Engineer: The target is an XRE family transcriptional regulator from Paenibacillaceae, possibly just one domain: MAKRRFVTNIQEVRKERGMTQQEVGQGFRKPVDITMISRWERGVVRPTATNLLELARVLKINPAKLHFVEDRQDSL

The starting nanobody is: QVQLQESGGGLVQAGGSLRLSCAASRSISILLKNNWYRQPPGMQRELVATIGILGNTKYADSVKGRFTISRDRARNTVYLQMNSLKPEDTGVYYCNARYINISRRSRVDYWGQGTQVTVSS

Structure prediction before any mutation:
């Protein structure tokens, strides 16, 4: 598996809403492909600010409660 | 580090009520969900109730309509209100919190030590 860049709570929020990844992507004003939703949830890439606001709107959550914790590895 | 402590268990007659509490030692800023599990005598631990990030709740079929999970964020406490108790509800009840640990960059579960609930007929 590719190394995860972020840890995020998007998947938990989506599942709590009872939505599929496809449903989330289709909720965007310009639909987002299921592959991109998956990449955001797996923490491979962070959404742009515009996409983050849209994601929060679709998931009906305050954007400030969507978290992306960057993996900053301090290897010794 | 978060520590969880259950309280409110005890002996109660069938048809009675108990309220379990699960107090966290500190606020959990990236909480994902809270759960209550129970372990009946001689059986495996089973999920009883869940409350998520949004406050949505889910219950095991065996407790729907009788049990209510709730959360008080100000007190860092999760509750399980158990009404119309049956002998089958007897077991050790455990609370669980899942959250994102910022420094470890991972999802982490914390468990309480458990509180005994005994429902006599």
């Amino acid at each position: 598996m590719a190394k995860r860049r972020f840890v995020t709570n998007i998947q938990e929020v989506r599942k709590e809403r009872g939505m599929t990844q496809q449903e989330v992507g289709q909720g965007f004003r310009k639909p987002v492909d299921i592959t991109m939703i998956s990449r955001w949830e797996r923490g491979v890439v962070r959404p742009t600010a515009t996409n983050l606001l849209e994601l929060a709107r679709v998931l009906k959550i305050n954007p400030a409660k969507l978290h992306f914790v960057e993996d900053r590895q301090d290897s010794l | 580090q978060v520590q969880l402590q259950e309280s409110g268990g005890g002996l109660v007659q069938a048809g009675g009520s108990l309220r379990l509490s699960c107090a966290a030692s500190r606020s959990i800023s990236i909480l994902l969900k809270n759960n209550w599990y129970r372990q009946p005598p001689g059986m495996q631990r089973e999920l009883v109730a869940t409350i998520g990030i949004l406050g949505n709740t889910k219950y095991a079929d065996s407790v729907k309509g009788r049990f209510t999970i709730s959360r008080d964020r100000a007190r860092n406490t999760v509750y399980l209100q158990m009404n119309s108790l049956k002998p089958e509800d007897t077991g050790v009840y455990y609370c669980n919190a899942r959250y994102i640990n910022i420094s470890r960059r991972s999802r982490v579960d914390y468990w309480g030590q458990g509180t005994q609930v005994t429902v006599s007929s």

How does it sit?

Analyst: Structures and effects on binding here are all computed, not measured. Numbering is sequential along each chain, not by an antibody scheme.

In CDR1, Ile30 rests on target His67, and Leu32 on target Asn9 and Glu12. The backbone of CDR2 residues 53 to 56 hydrogen-bonds to the target's helical Glu16, while Leu54 lies against target Val13, Glu16, Arg17 and Ile61. In CDR3, Ile100 covers target Val7, Thr8 and Asn9, and Arg105 meets target Asp71. Arg107 hydrogen-bonds to the target's Thr8 backbone and forms a salt bridge with its Glu12, but sits near its like-charged Arg4.

Engineer: With that as the reference, what does p.Tyr99Arg do in CDR3?

Analyst: It underperforms in silico by a wide margin. Tyr99 has no steady target contact, yet the variant cannot be placed confidently. Any effect may be indirect, perhaps through loop shape.

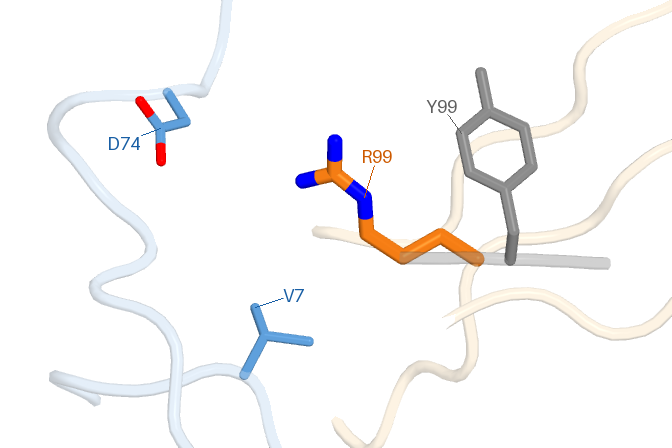
Close-up of p.Tyr99Arg with target Val7 and Asp74, showing the old side chain gray, the new orange and target residues blue. The close-ups each come from a single predicted structure, whose polar contacts are dashed; the description keeps to bonds found in a majority of the models.

Engineer: And p.Ile53Glu in CDR2?

Analyst: This underperforms. Glu53 keeps the backbone bond to target Glu16 and adds a salt bridge to target Lys65. Bringing a carboxylate near acidic Glu16 may cost more than the bridge returns.

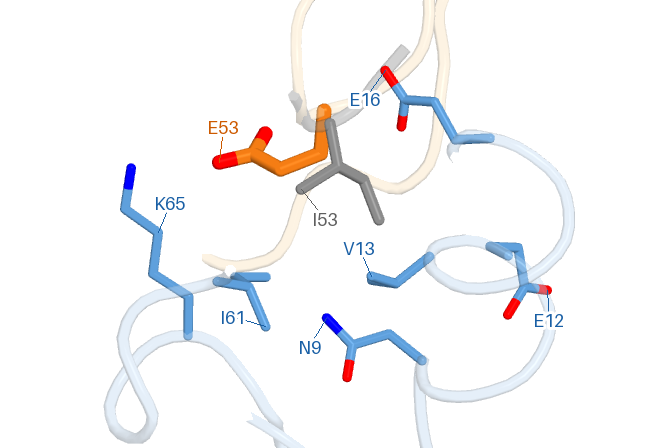
p.Ile53Glu with target Glu12, Glu16 and Lys65.

Engineer: What about p.Ile30Asn with p.Ile102Phe?

Analyst: The pair underperforms badly. Ile30 lies on target His67 and Ile102 grazes target Val69, but the variant has no reliable pose. Either added polarity at 30 or bulk at 102 could be responsible.

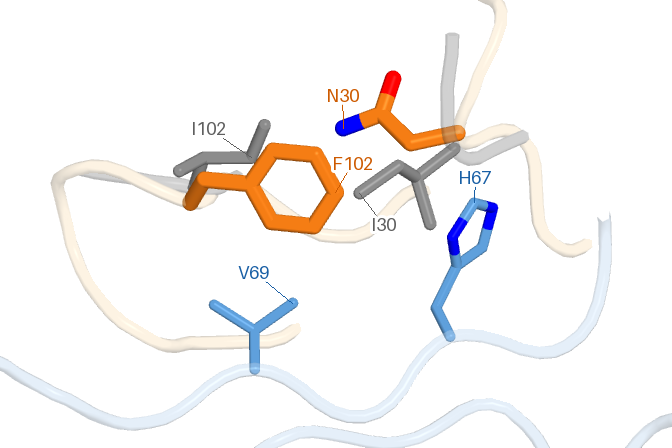
p.Ile30Asn and p.Ile102Phe with target His67 and Val69.

Engineer: How does p.Asn34Asp fare in CDR1?

Analyst: It outperforms in silico and becomes the reference. Neither residue steadily touches the target. Elsewhere, Ile100 leaves target Asn9, and Arg107 is no longer close to target Arg4, so reduced repulsion may contribute.

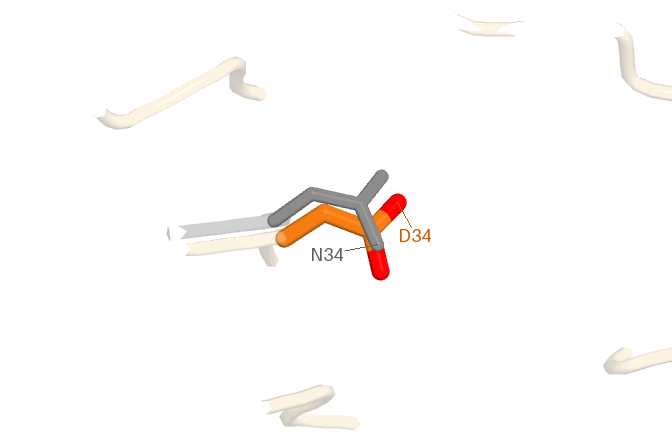
p.Asn34Asp, with no target residue close enough to draw.

Engineer: Suppose p.Gly52Gln in CDR2 comes with p.Arg107Tyr.

Analyst: Together they underperform. Gln52 leans on target Glu16, which glycine only brushes, and Asn56 gains a hydrogen bond there. Tyr107 keeps the bond to target Thr8 and lies against target Arg4 and Val7, but loses the Glu12 salt bridge. That loss is a plausible cause, though neither substitution is isolated.

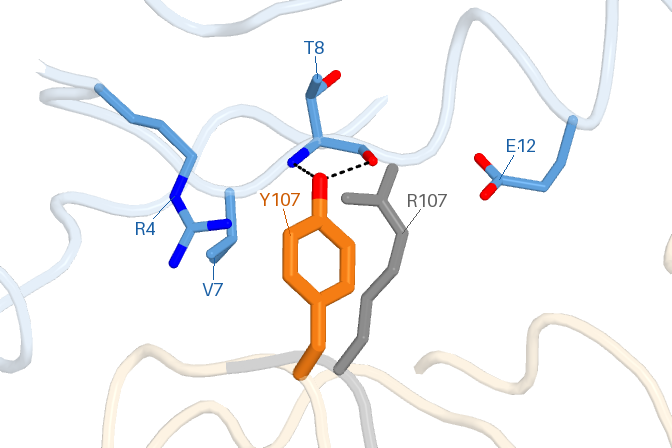
p.Arg107Tyr with target Arg4, Val7, Thr8 and Glu12.

Engineer: And p.Arg107Lys?

Analyst: Lysine outperforms arginine, giving a new reference. It retains the Thr8 backbone bond and Glu12 salt bridge, and adds packing on target Val7. Its slimmer chain seems to suit the valine while still delivering a positive charge.

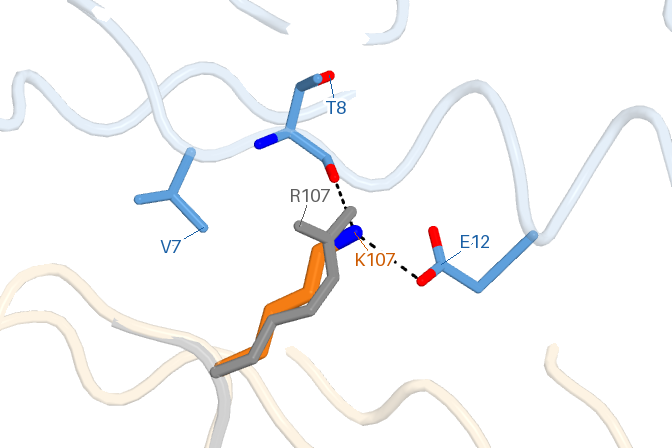
p.Arg107Lys with target Val7, Thr8 and Glu12.

Engineer: What happens with p.Ser29Pro in CDR1?

Analyst: It ties in silico, so the reference stays. Neither residue makes a lasting target contact, and the loop apparently tolerates proline's stiffness.

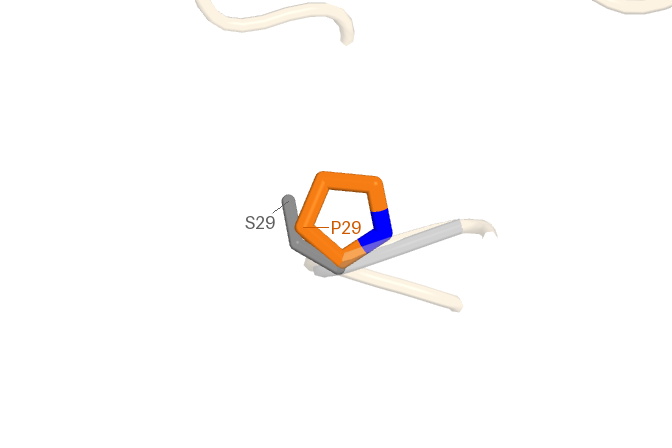
p.Ser29Pro, with no target residue close enough to draw.

Engineer: How about p.Asn56Thr with p.Tyr99Arg?

Analyst: The combination outperforms, and both carry forward. Thr56 keeps the packing and backbone bond with target Glu16, and its side chain bonds to that glutamate, where Asn56 bonds to its backbone. Arg99 has no steady contact. Ile53 gains packing on target Asn9 and Arg105 a backbone bond to target Arg4, though framework Arg73 nears the like charge of target Lys65. Neither substitution can take sole credit, and the earlier result for Arg99 suggests that context matters.

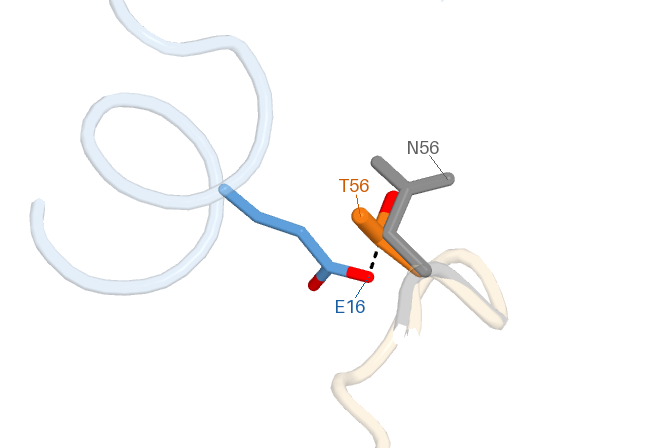
p.Asn56Thr with target Glu16.

Engineer: What does p.Lys107Ile do?

Analyst: It underperforms in silico. Isoleucine still touches target Val7, but its hydrocarbon side chain replaces neither the Thr8 bond nor the Glu12 bridge, which likely explains the decline. Ile53, Ile102 and Arg105 also lose contacts with target Asn9, Val69 and Arg4, respectively.

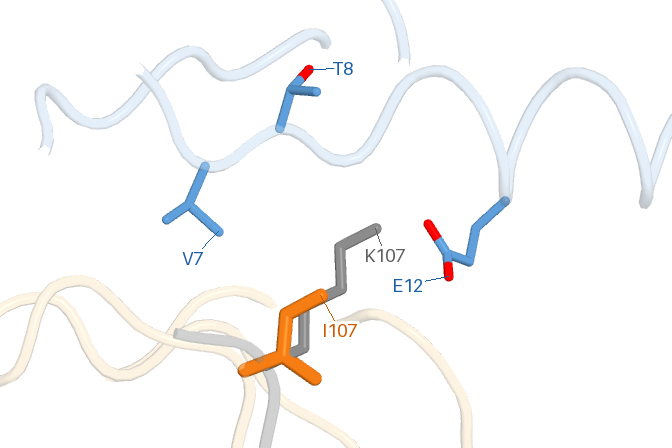
p.Lys107Ile with target Val7, Thr8 and Glu12.

Engineer: And p.Ile100Ala?

Analyst: Alanine underperforms sharply. Ile100 sits on the target's strand residues Val7, Thr8 and Val69, whereas Ala100 scarcely reaches Val7. Arg105 picks up Val7 but loses its bond to target Arg4. A methyl group is probably too small for this largely nonpolar patch.

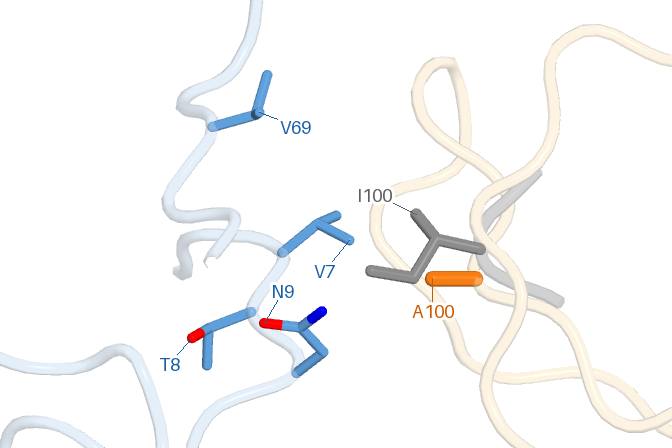
p.Ile100Ala with target Val7, Thr8, Asn9 and Val69.

Engineer: Does p.Arg105Tyr change anything?

Analyst: It comes out level and is not kept. Tyrosine preserves the backbone bond to target Arg4, spreads over target Val69 through Arg72, and removes the like-charge pairing with Arg72. The bond to the target's Glu70 backbone goes, as does Ile53's contact with Asn9, so gains and losses may cancel.

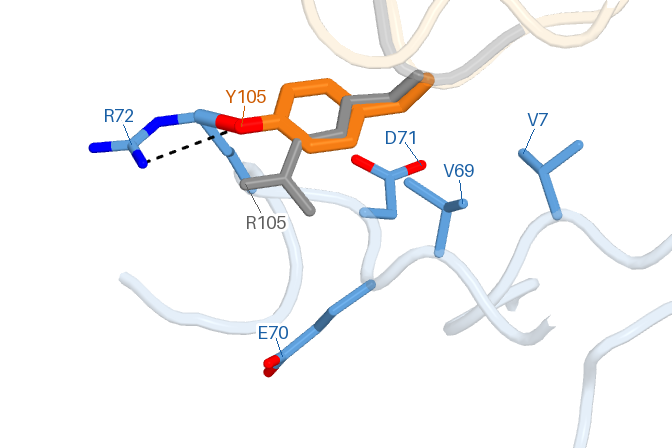
p.Arg105Tyr with target Val69, Glu70, Asp71 and Arg72.

Engineer: What about p.Leu54Phe with p.Lys107Leu?

Analyst: This trial underperforms heavily. Phe54 keeps leucine's contacts and adds target Val13. Leu107 holds only target Val7, giving up the Thr8 bond and Glu12 bridge, while Ile53 and Arg105 lose target Asn9 and Arg4. The losses at 107 echo isoleucine's, but the ring's share of the decline is unknown.

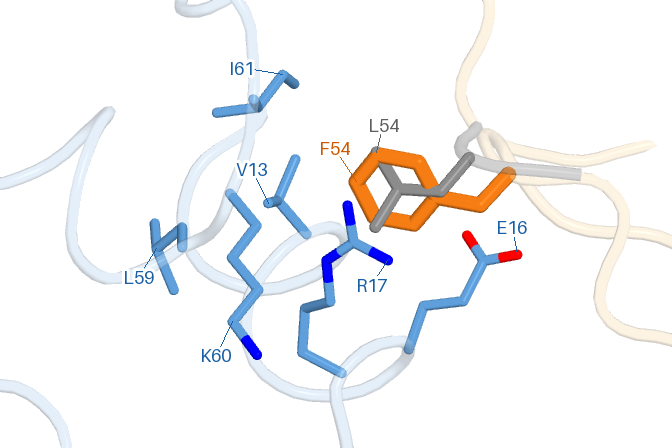
p.Leu54Phe with target Val13, Glu16, Arg17 and Ile61.

Engineer: And p.Ile100Thr?

Analyst: Threonine underperforms, though less than alanine. It keeps target Val7 and both touches and hydrogen-bonds to target His67, but leaves Thr8 and Val69. The polar gain apparently does not repay the lost packing.

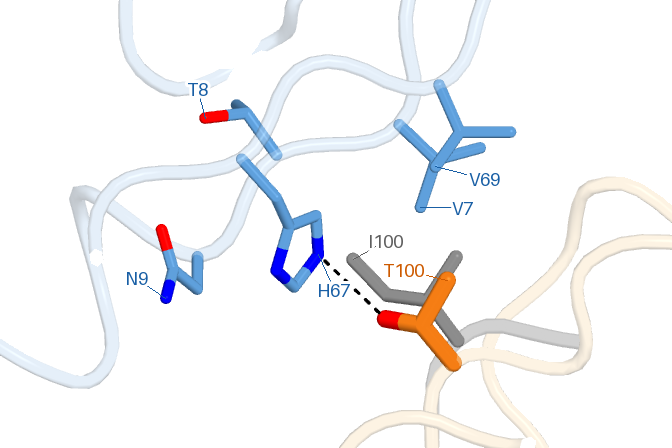
p.Ile100Thr with target Val7, Thr8, His67 and Val69.

Engineer: How does p.Leu54Met compare?

Analyst: It matches the reference in silico without replacing it. Flexible, nonpolar methionine retains leucine's contacts and reaches target Val13, perhaps offset by Ile53 and Arg105 losing target Asn9 and Arg4.

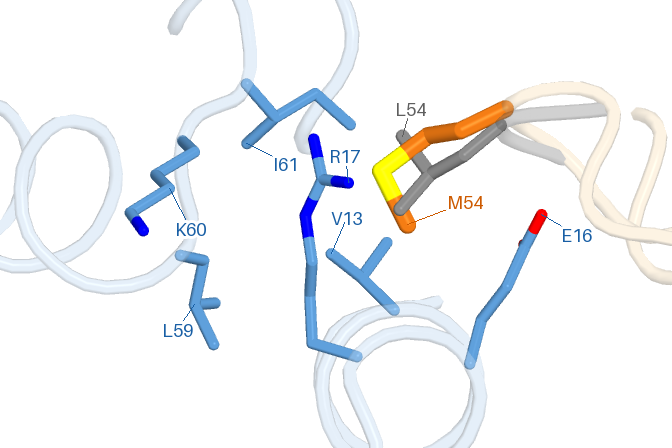
p.Leu54Met with target Val13, Glu16, Arg17 and Ile61.

Engineer: Consider p.Thr56Pro with p.Arg105Ser.

Analyst: The result is about even, so neither is kept. Proline, lacking both an amide hydrogen and a hydroxyl, touches target Glu16 without bonding to it. Gly55 loses its bond there too, and Ile53 shifts its packing from target Asn9 to Glu16. Ser105 keeps target Arg4, Glu70 and Asp71 but leaves Arg72, and relief from that like charge might compensate.

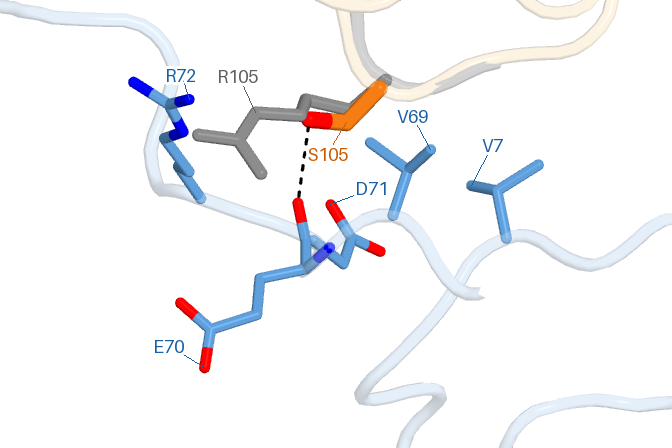
p.Arg105Ser with target Glu70, Asp71 and Arg72.

Engineer: And p.Ser103Glu in CDR3 with p.Lys107Ile?

Analyst: They underperform, much as p.Lys107Ile does alone. Position 103 has no steady contact either way, and Ile107 again forfeits the polar links to target Thr8 and Glu12, with the same losses elsewhere. Glu103 offers no evident rescue.

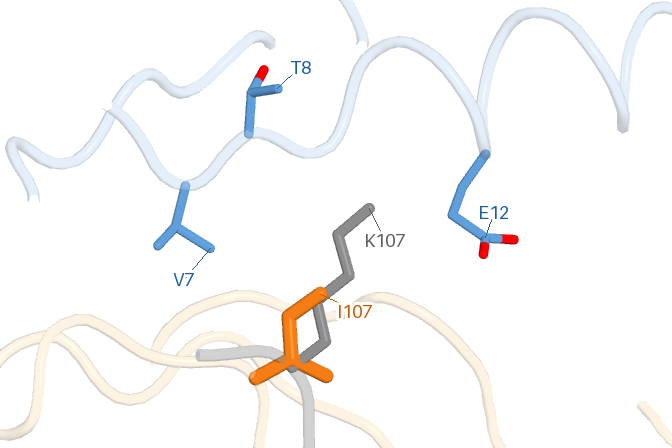
p.Lys107Ile with target Val7, Thr8 and Glu12.

Engineer: What of p.Ile30Thr with p.Ile100Arg?

Analyst: That design underperforms severely. The isoleucines rest on target His67 and on target Val7, Thr8 and Val69, and without them no trustworthy pose emerges. A long, charged side chain may suit the valines poorly, but Thr30 could also contribute.

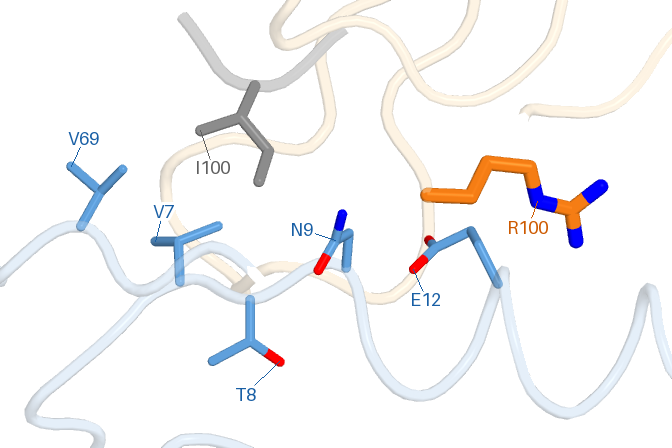
p.Ile100Arg laid onto the earlier design's pose, with target Val7, Thr8 and Val69.

Engineer: How do p.Leu54Val and p.Thr56Gly fare together?

Analyst: They hold level, and the reference stands. Val54 maintains contact with target Glu16, Arg17 and Ile61. Gly56 loses threonine's side-chain contacts but keeps the backbone bond to Glu16, suggesting that the main chain does much of the work here.

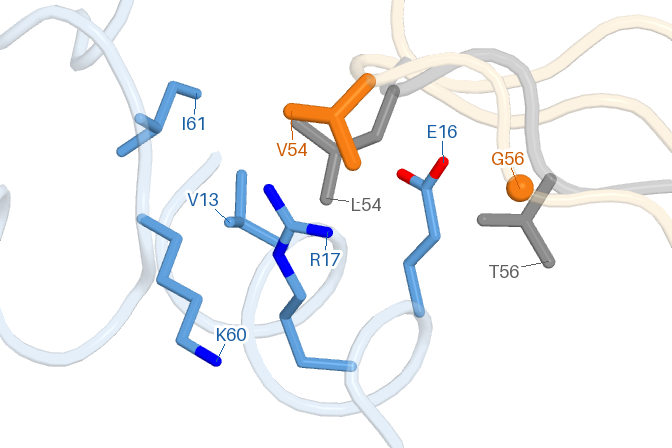
p.Leu54Val and p.Thr56Gly with target Glu16, Arg17 and Ile61.

Engineer: And p.Thr56Pro with p.Ser103Ala?

Analyst: This pairing underperforms in silico. Positions 55 and 56 again lose their bonds to target Glu16, and Ile53 again shifts its packing there. Position 103 still has no steady contact. The lost bonds may matter, but the same losses accompany a tie alongside Ser105, so proline's role remains uncertain.

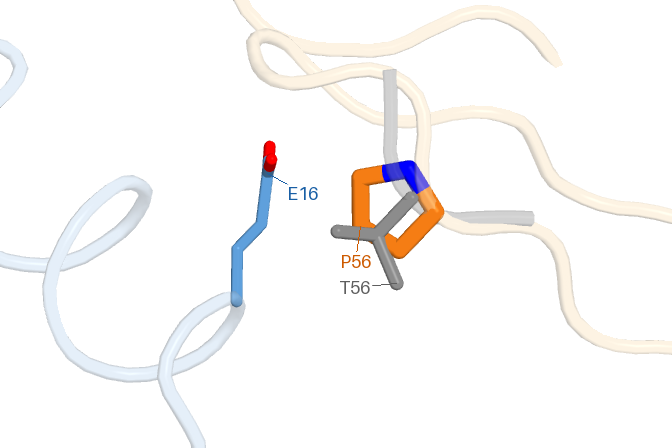
p.Thr56Pro with target Glu16.

Engineer: Which design comes out best overall?

Analyst: The one carrying p.Asn34Asp, p.Asn56Thr, p.Tyr99Arg and p.Arg107Lys. It far outperforms the start in silico, with a confidently predicted interface, though real binding is unknown.

Its sequence is: QVQLQESGGGLVQAGGSLRLSCAASRSISILLKDNWYRQPPGMQRELVATIGILGTTKYADSVKGRFTISRDRARNTVYLQMNSLKPEDTGVYYCNARRINISRRSKVDYWGQGTQVTVSS

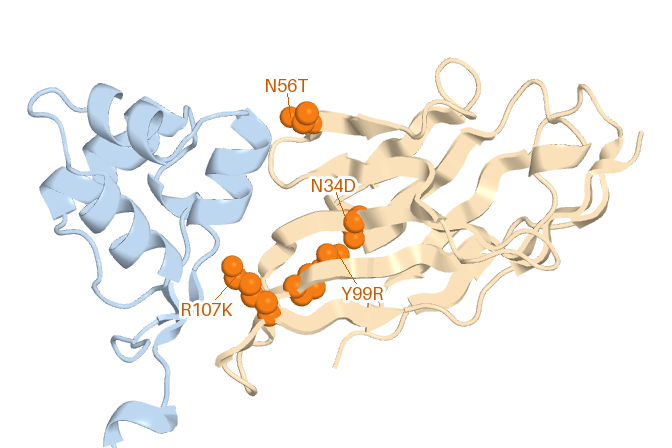
The final complex, with the target pale blue, the binder pale orange and side chains that differ from the start as orange spheres.

Engineer: So what does this target want from a binder?

Analyst: The predictions favor isoleucine at 100, covering target Val7, Thr8 and Val69, and lysine at 107, combining Val7 packing with polar links to target Thr8 and Glu12. They favor a CDR2 backbone free to hydrogen-bond to target Glu16, with an aliphatic residue or methionine at 54 against target Arg17 and Ile61. Asp34 helps without a steady contact, Thr56 and Arg99 help as a pair, and position 105 seems permissive.

They disfavor small or polar residues at 100, uncharged ones at 107 and glutamate at 53, even when new contacts appear. Proline at 56 and polar replacements for Ile30, which rests on target His67, also warrant caution, though those appear only in paired substitutions.